# Side-chain swaps in a nanobody against a Phytophthora fragariae RxLR effector

The target is an RxLR effector protein from Phytophthora fragariae.

Target sequence: MLEAAKRDPGTTKIATRLQVAQMRDWIRGGKSFDDVLALLKLDDGVDKILANPALGTLGVYINQFNKINPGKQTNTIDRLTVQFGDEALAKMLEAAKKVPSTEKLAKELQVAQFAQWLAEGAKPANIW

Starting nanobody, numbered sequentially along the chain: QVQLVESGGGLVQAGGSLRLSCAASGSISNLLFVGWYRQAPGKQRELVAVIFNDGSTYYADSVEGRSTISSDNAKNTVYLQLSSLKPEDTAVYYCNARRMRRAGERPPEHYWGQGTQVTVSS

Predicted structure:
Amino acid sequence: MLEAAKRDPGTTKIATRLQVAQMRDWIRGGKSFDDVLALLKLDDGVDKILANPALGTLGVYINQFNKINPGKQTNTIDRLTVQFGDEALAKMLEAAKKVPSTEKLAKELQVAQFAQWLAEGAKPANIW
Amino acid sequence: QVQLVESGGGLVQAGGSLRLSCAASGSISNLLFVGWYRQAPGKQRELVAVIFNDGSTYYADSVEGRSTISSDNAKNTVYLQLSSLKPEDTAVYYCNARRMRRAGERPPEHYWGQGTQVTVSS
């Protein structure tokens, strides 16, 4: 419902406000990222994720989550990696770079994936 | 699960070369990359170079053109060849391995060797 309403210019502002309110409810209710992925139907398969309009909603949720929980910050590539794993996600991103409608997002996420992998080793081992 | 043993460090004159070795053993079939980090006294650990399981490589700007990372899969060993060494390359060099994360797994463990000292005299 809300995603479809966001495609209609005459209802976009209302749908956006309702979406943000829903995100705040989920955060206050303590939902896990796994719960949110399921609610957004982003757990269906790695090969469909970049074309799923709910992916932008996940990004907004992560931004709100990070403001509330600065000690537990995360990002879209990390949550997708937890969901799908390194190999399946990397293969999907490479394929999506070759599709015009997903090329830009796939390139951005691939850069983020590479950077995340390399930065992990620079962190103190005992932060965990 | 994964054990890493570094060797090849030592004292070298500026402009000289060293080859560091990292022998890997244990459950190594699902490693995403093996790489080298270094830490000078009082500084944060920094990336030097990595080699991914597909053979592709990445080098930090500070060593690009002066280093080569390679692997010998028959010996399960990764090498870092350092050349044109400078006093600022003085550090403990650590071998690091990062496991490929499977779907639903917690953040992956990094595995570390004990480190090998590289000292570059001016």

All structures and binding effects here are model predictions, so experiments might show something different.

(1) The short version for M100->H, in the binder's CDR3: likely worse binding than the starting design. The methionine rests against target D86 and E87, whereas the histidine candidate cannot be placed reliably on the target. There are therefore no new contacts to explain the loss, and the starting design remains the current lead.

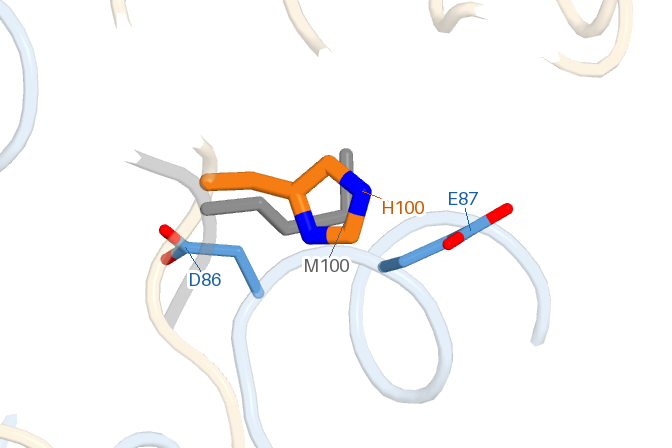
M100->H beside target D86 and E87, with the old side chain in gray, the new one in orange and the target's residues in blue. Each close-up shows one of several predicted models, with close polar atoms joined by dashes; the discussion ignores those that don't recur across predictions.

(2) After R99->P in CDR3, the binder is predicted to hold the target more tightly than the current lead does. Arginine and proline both only graze target D86, so the contacts do not explain the gain. Proline restricts the backbone and may steady the loop between binder R98 and R101, which both form salt bridges to the target. This candidate becomes the current lead.

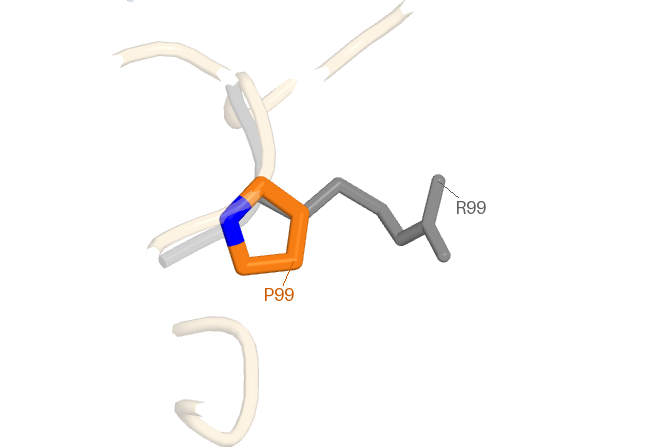
R99->P, with no target residue near enough to be drawn.

(3) Following R98->Q in CDR3, the complex shows severely impaired binding in the prediction. The arginine forms salt bridges with target D86 and E120, and with glutamine no dependable binding arrangement emerges. Glutamine can donate hydrogen bonds but is shorter and neutral, which suggests that this acidic pair needs arginine's charge or reach. R98 stays.

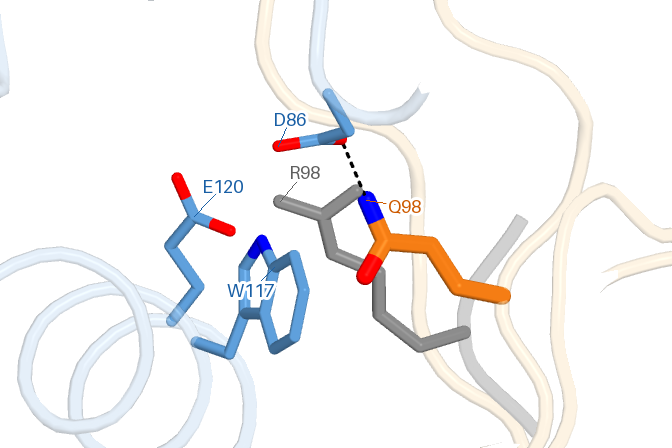
R98->Q with target D86, W117 and E120.

(4) With P107->E in place in CDR3, the target is expected to be engaged better than by the current lead. The proline has no lasting target contact, and the glutamate only brushes target W128. Elsewhere, binder Y37 gains a hydrogen bond to the backbone of target G121 and binder P108 settles against target E120, while binder R45 loses its hydrogen bond to the backbone of target K123. The benefit may thus be indirect, with the loop seating differently once the proline is gone. The swap joins R99->P in the current lead.

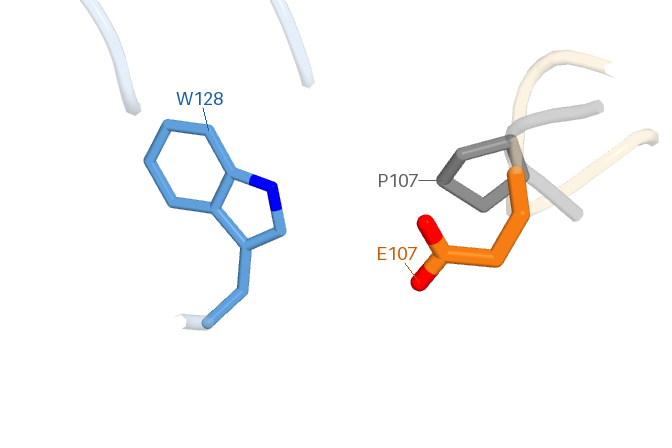
P107->E with target W128.

(5) Introducing F52->Y into CDR2 sharply lowers the binder's predicted affinity. The phenylalanine lies against target F114 and W117, and the tyrosine candidate has no trustworthy placement. Since the only addition is a hydroxyl, this aromatic patch probably lacks the room or the polar partner to accept it. The swap is dropped.

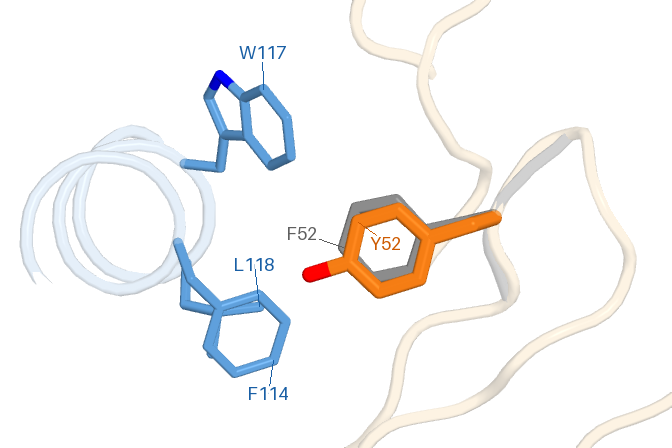
F52->Y, overlaid on the earlier design's pose, with target F114, W117 and L118.

(6) If F52->G in CDR2 and H110->Y in CDR3 are introduced together, binding is expected to weaken greatly. In the current lead, F52 meets target F114 and W117, while H110 sits against target E120 and hydrogen-bonds to it. How the candidate would sit is uncertain. Glycine removes the aromatic ring, and the larger tyrosine may not reproduce histidine's hydrogen bond, but the loss cannot be assigned to either swap. Neither is kept.

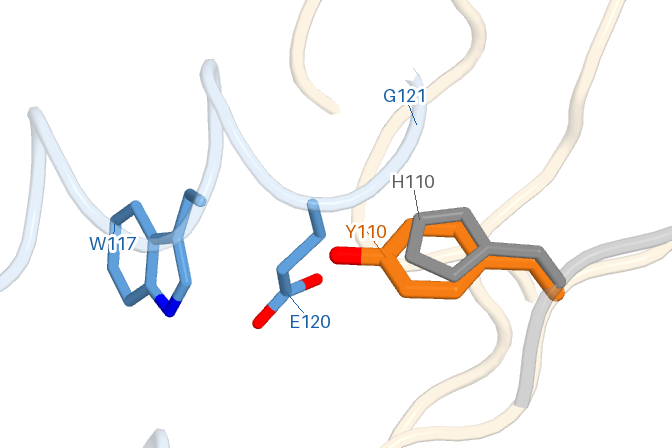
H110->Y, overlaid on the earlier design's pose, with target W117, E120 and G121.

(7) The short version for N30->S, in CDR1: likely no change in binding. Neither side chain keeps a steady contact with the target, which fits a neutral exchange of small polar residues. Binder Y37 loses its hydrogen bond to the backbone of target G121 at no evident cost. The current lead stands.

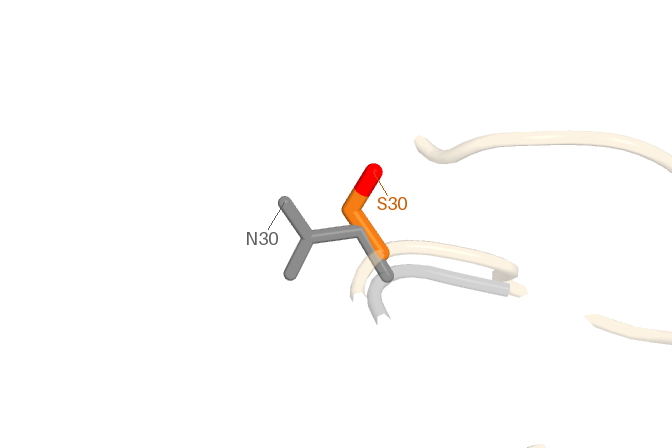
N30->S, with no target residue within drawing range.

(8) After M100->H, now made alongside P99 and E107, the binder is predicted to hold on about as tightly as the current lead. Histidine leans on target E87 just as methionine does here. The same swap was unfavorable in the starting design, so its effect appears to depend on the surrounding loop. Methionine is retained.

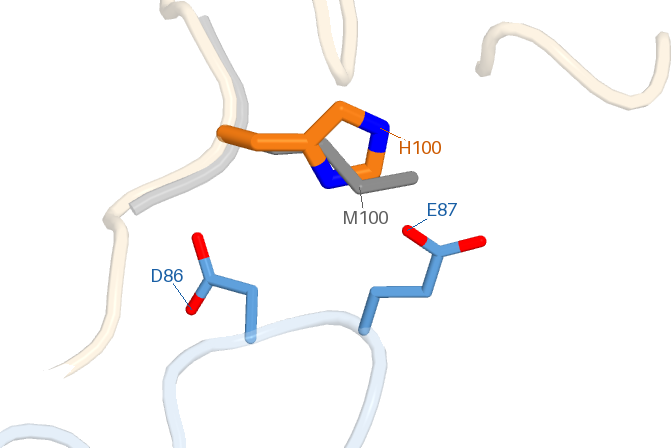
M100->H with target D86 and E87.

(9) Following E105->L in CDR3, the modelled complex shows essentially unchanged binding. Glutamate and leucine each make only glancing contact with target V82. The position is probably too peripheral for a hydrophobic side chain to bury useful surface, and the swap is not carried forward.

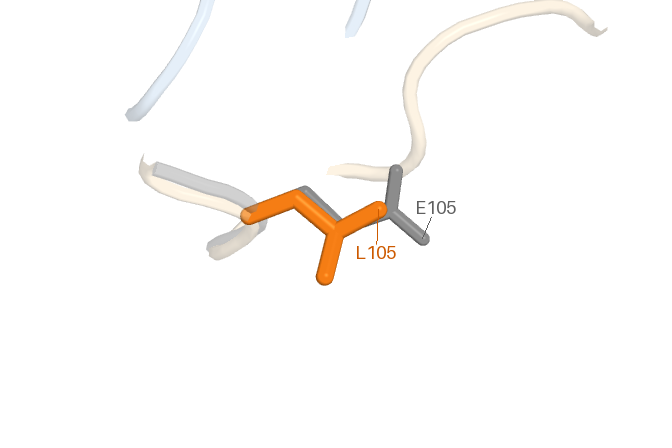
E105->L, with no target residue close enough to appear.

(10) With L32->Y and F33->W in place in CDR1, the target is predicted to be engaged worse than by the current lead. Both original residues rest on target W117. Y32 keeps that contact and also reaches target D86, but W33 only skims W117. Binder E107 now lies against the like-charged target E120 and forms a salt bridge with target K123, while binder P108 loses its contact with E120. The larger rings may fit less well around W117 and shift the interface, although their separate effects are unresolved. Both swaps are dropped.

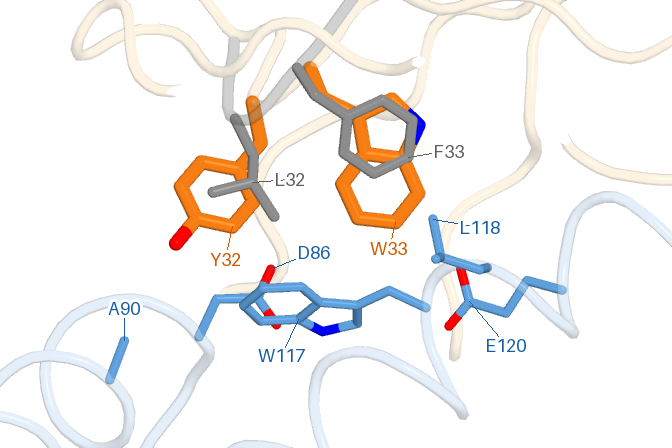
L32->Y and F33->W with target D86, A90, W117, L118 and E120.

(11) Introducing F33->Y leaves the binder's computed affinity about where it is. Tyrosine preserves the contact with target W117 and adds a hydrogen bond to that residue's backbone, while binder Y37 loses its hydrogen bond to the backbone of target L118. The ring appears to do the useful work, with little net return from the hydroxyl. F33 stays.

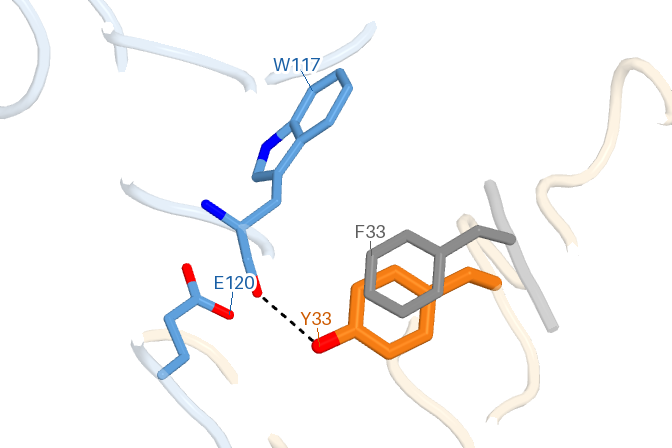
F33->Y with target W117 and E120.

(12) If R98->L is introduced, binding is predicted to weaken drastically. Leucine cannot replace the salt bridges to target D86 and E120, and the candidate finds no well-defined position on the target. A polar and a hydrophobic replacement both fare badly, which strengthens the inference that a long, positively charged side chain matters here. The current lead is unchanged.

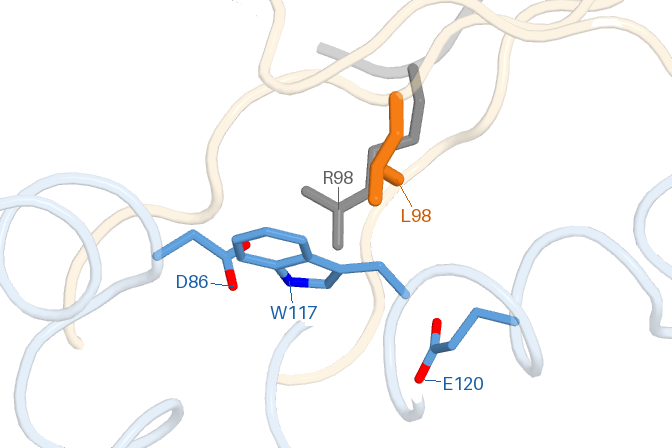
R98->L with target D86, W117 and E120.

(13) The short version for M100->L with R101->I, both in CDR3: likely worse binding. Where methionine lies against target E87, leucine makes only faint contact with D86 and E87. Isoleucine preserves arginine's contacts with target T81 and D86 and its backbone hydrogen bonds to D86, but gives up the salt bridge to target D78. That lost charge pair is a plausible cause, though looser packing at position 100 may contribute. Neither swap is kept.

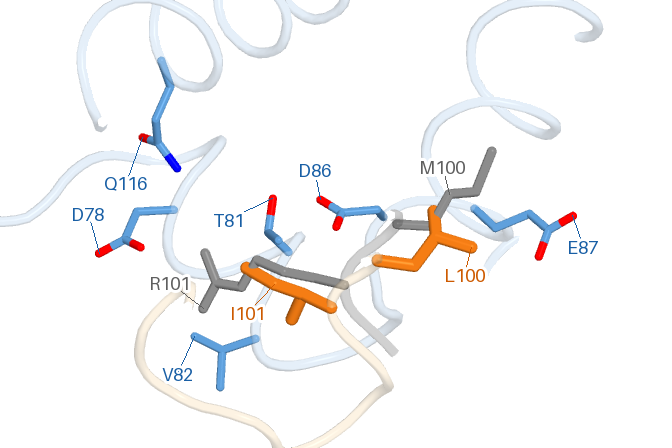
M100->L and R101->I with target D78, T81, V82, D86, E87 and Q116.

(14) After D54->N in CDR2 and R106->E in CDR3, the binder is expected to hold the target more tightly than the current lead does. Position 54 has no persistent target contact before or after. At position 106, an arginine that merely grazes target V82 gives way to a glutamate that forms a salt bridge with target R79. This pairing is a reasonable explanation, but neither swap is tested alone. Both enter the current lead.

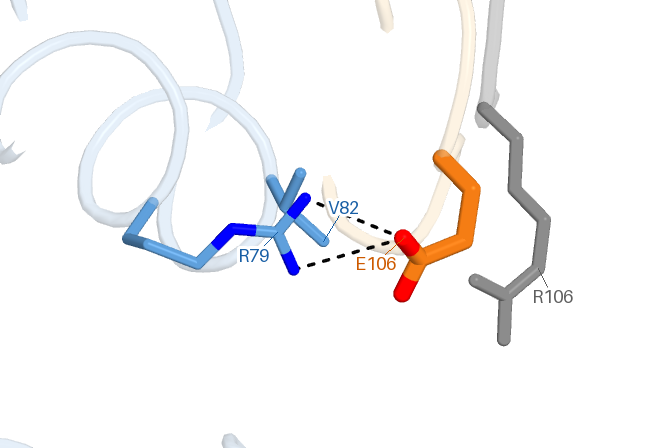
R106->E with target R79 and V82.

(15) Following F33->Y on this updated lead, predicted binding is about the same. Tyrosine again keeps the ring against target W117 and hydrogen-bonds to its backbone, this time with no loss elsewhere. The new bond may only repay the cost of stripping water from the hydroxyl. The swap is not adopted.

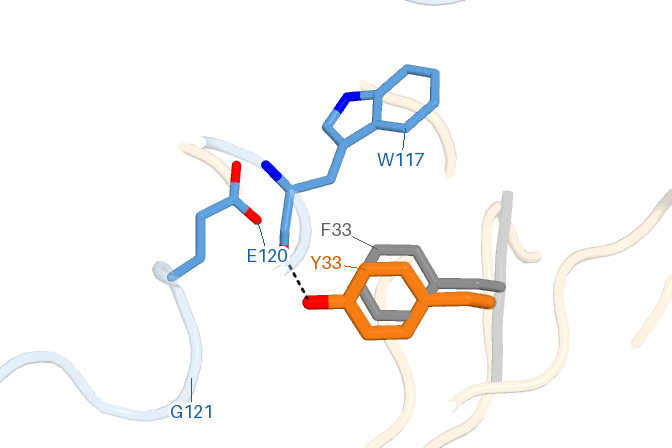
F33->Y with target W117, E120 and G121.

(16) With R101->L in place, the target is predicted to be engaged far worse than by the current lead. Arginine supplies a salt bridge to target D78, contacts with T81 and D86, and backbone hydrogen bonds to D86, whereas the leucine candidate cannot be positioned with any certainty. Both leucine and the earlier isoleucine remove the charge, which points to the D78 pairing as important, although the contacts do not explain why this candidate suffers more. R101 stays.

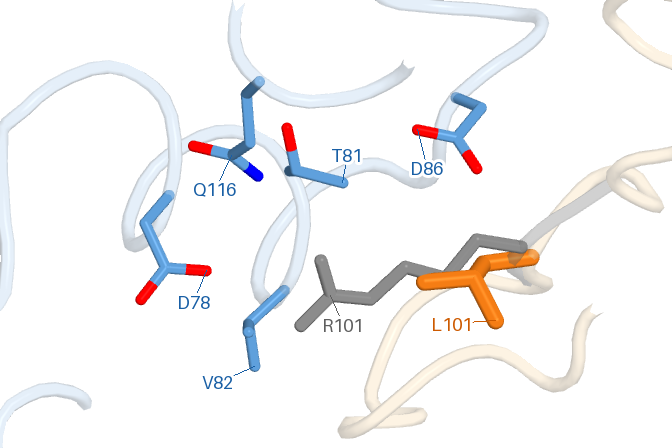
R101->L with target D78, T81, V82, D86 and Q116.

The best design overall is candidate 14, which carries D54->N, R99->P, R106->E and P107->E. It is predicted to bind far better than the starting nanobody, with moderate confidence in its modelled interface.

Final sequence: QVQLVESGGGLVQAGGSLRLSCAASGSISNLLFVGWYRQAPGKQRELVAVIFNNGSTYYADSVEGRSTISSDNAKNTVYLQLSSLKPEDTAVYYCNARPMRRAGEEEPEHYWGQGTQVTVSS

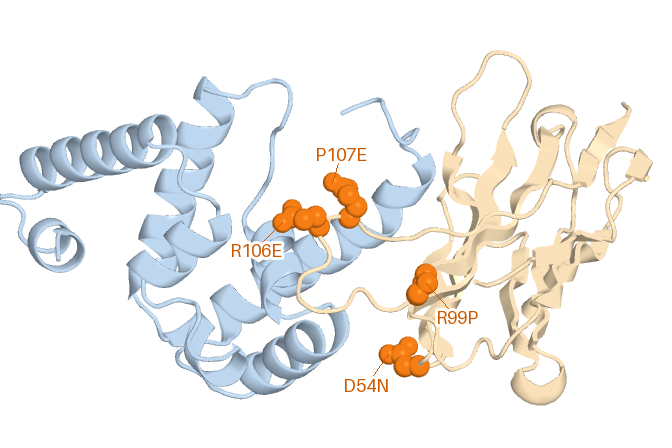
The whole final complex, with the target in pale blue, the binder in pale orange and the side chains that differ from the start as orange spheres.

Against this target, the predictions favor a binder that complements both its charged residues and its hydrophobic helical patch. In CDR3, they favor arginine at 98 for target D86 and E120, and arginine at 101 for target D78. Glutamate at 106 appears to suit target R79, though it is tested only together with binder N54. Proline at 99 and glutamate at 107 are preferred despite little direct contact, perhaps because they shape a loop that also makes backbone hydrogen bonds to target V82 and D86.

The hydrophobic patch, target F114, W117 and L118, is covered by binder L32, F33, L47, V50, F52 and Y58. Phenylalanine is favored at 52, while 33 accepts phenylalanine or tyrosine. Nearby, binder Y37, R45 and W112 meet target G121, and binder P108 and H110 meet target E120, though none of these is varied alone. The peripheral swaps at binder positions 30 and 105 offer no gain. The predictions argue against neutral replacements for R98 or R101, adding a hydroxyl to F52, pairing glycine at 52 with tyrosine at 110, and enlarging positions 32 and 33 together.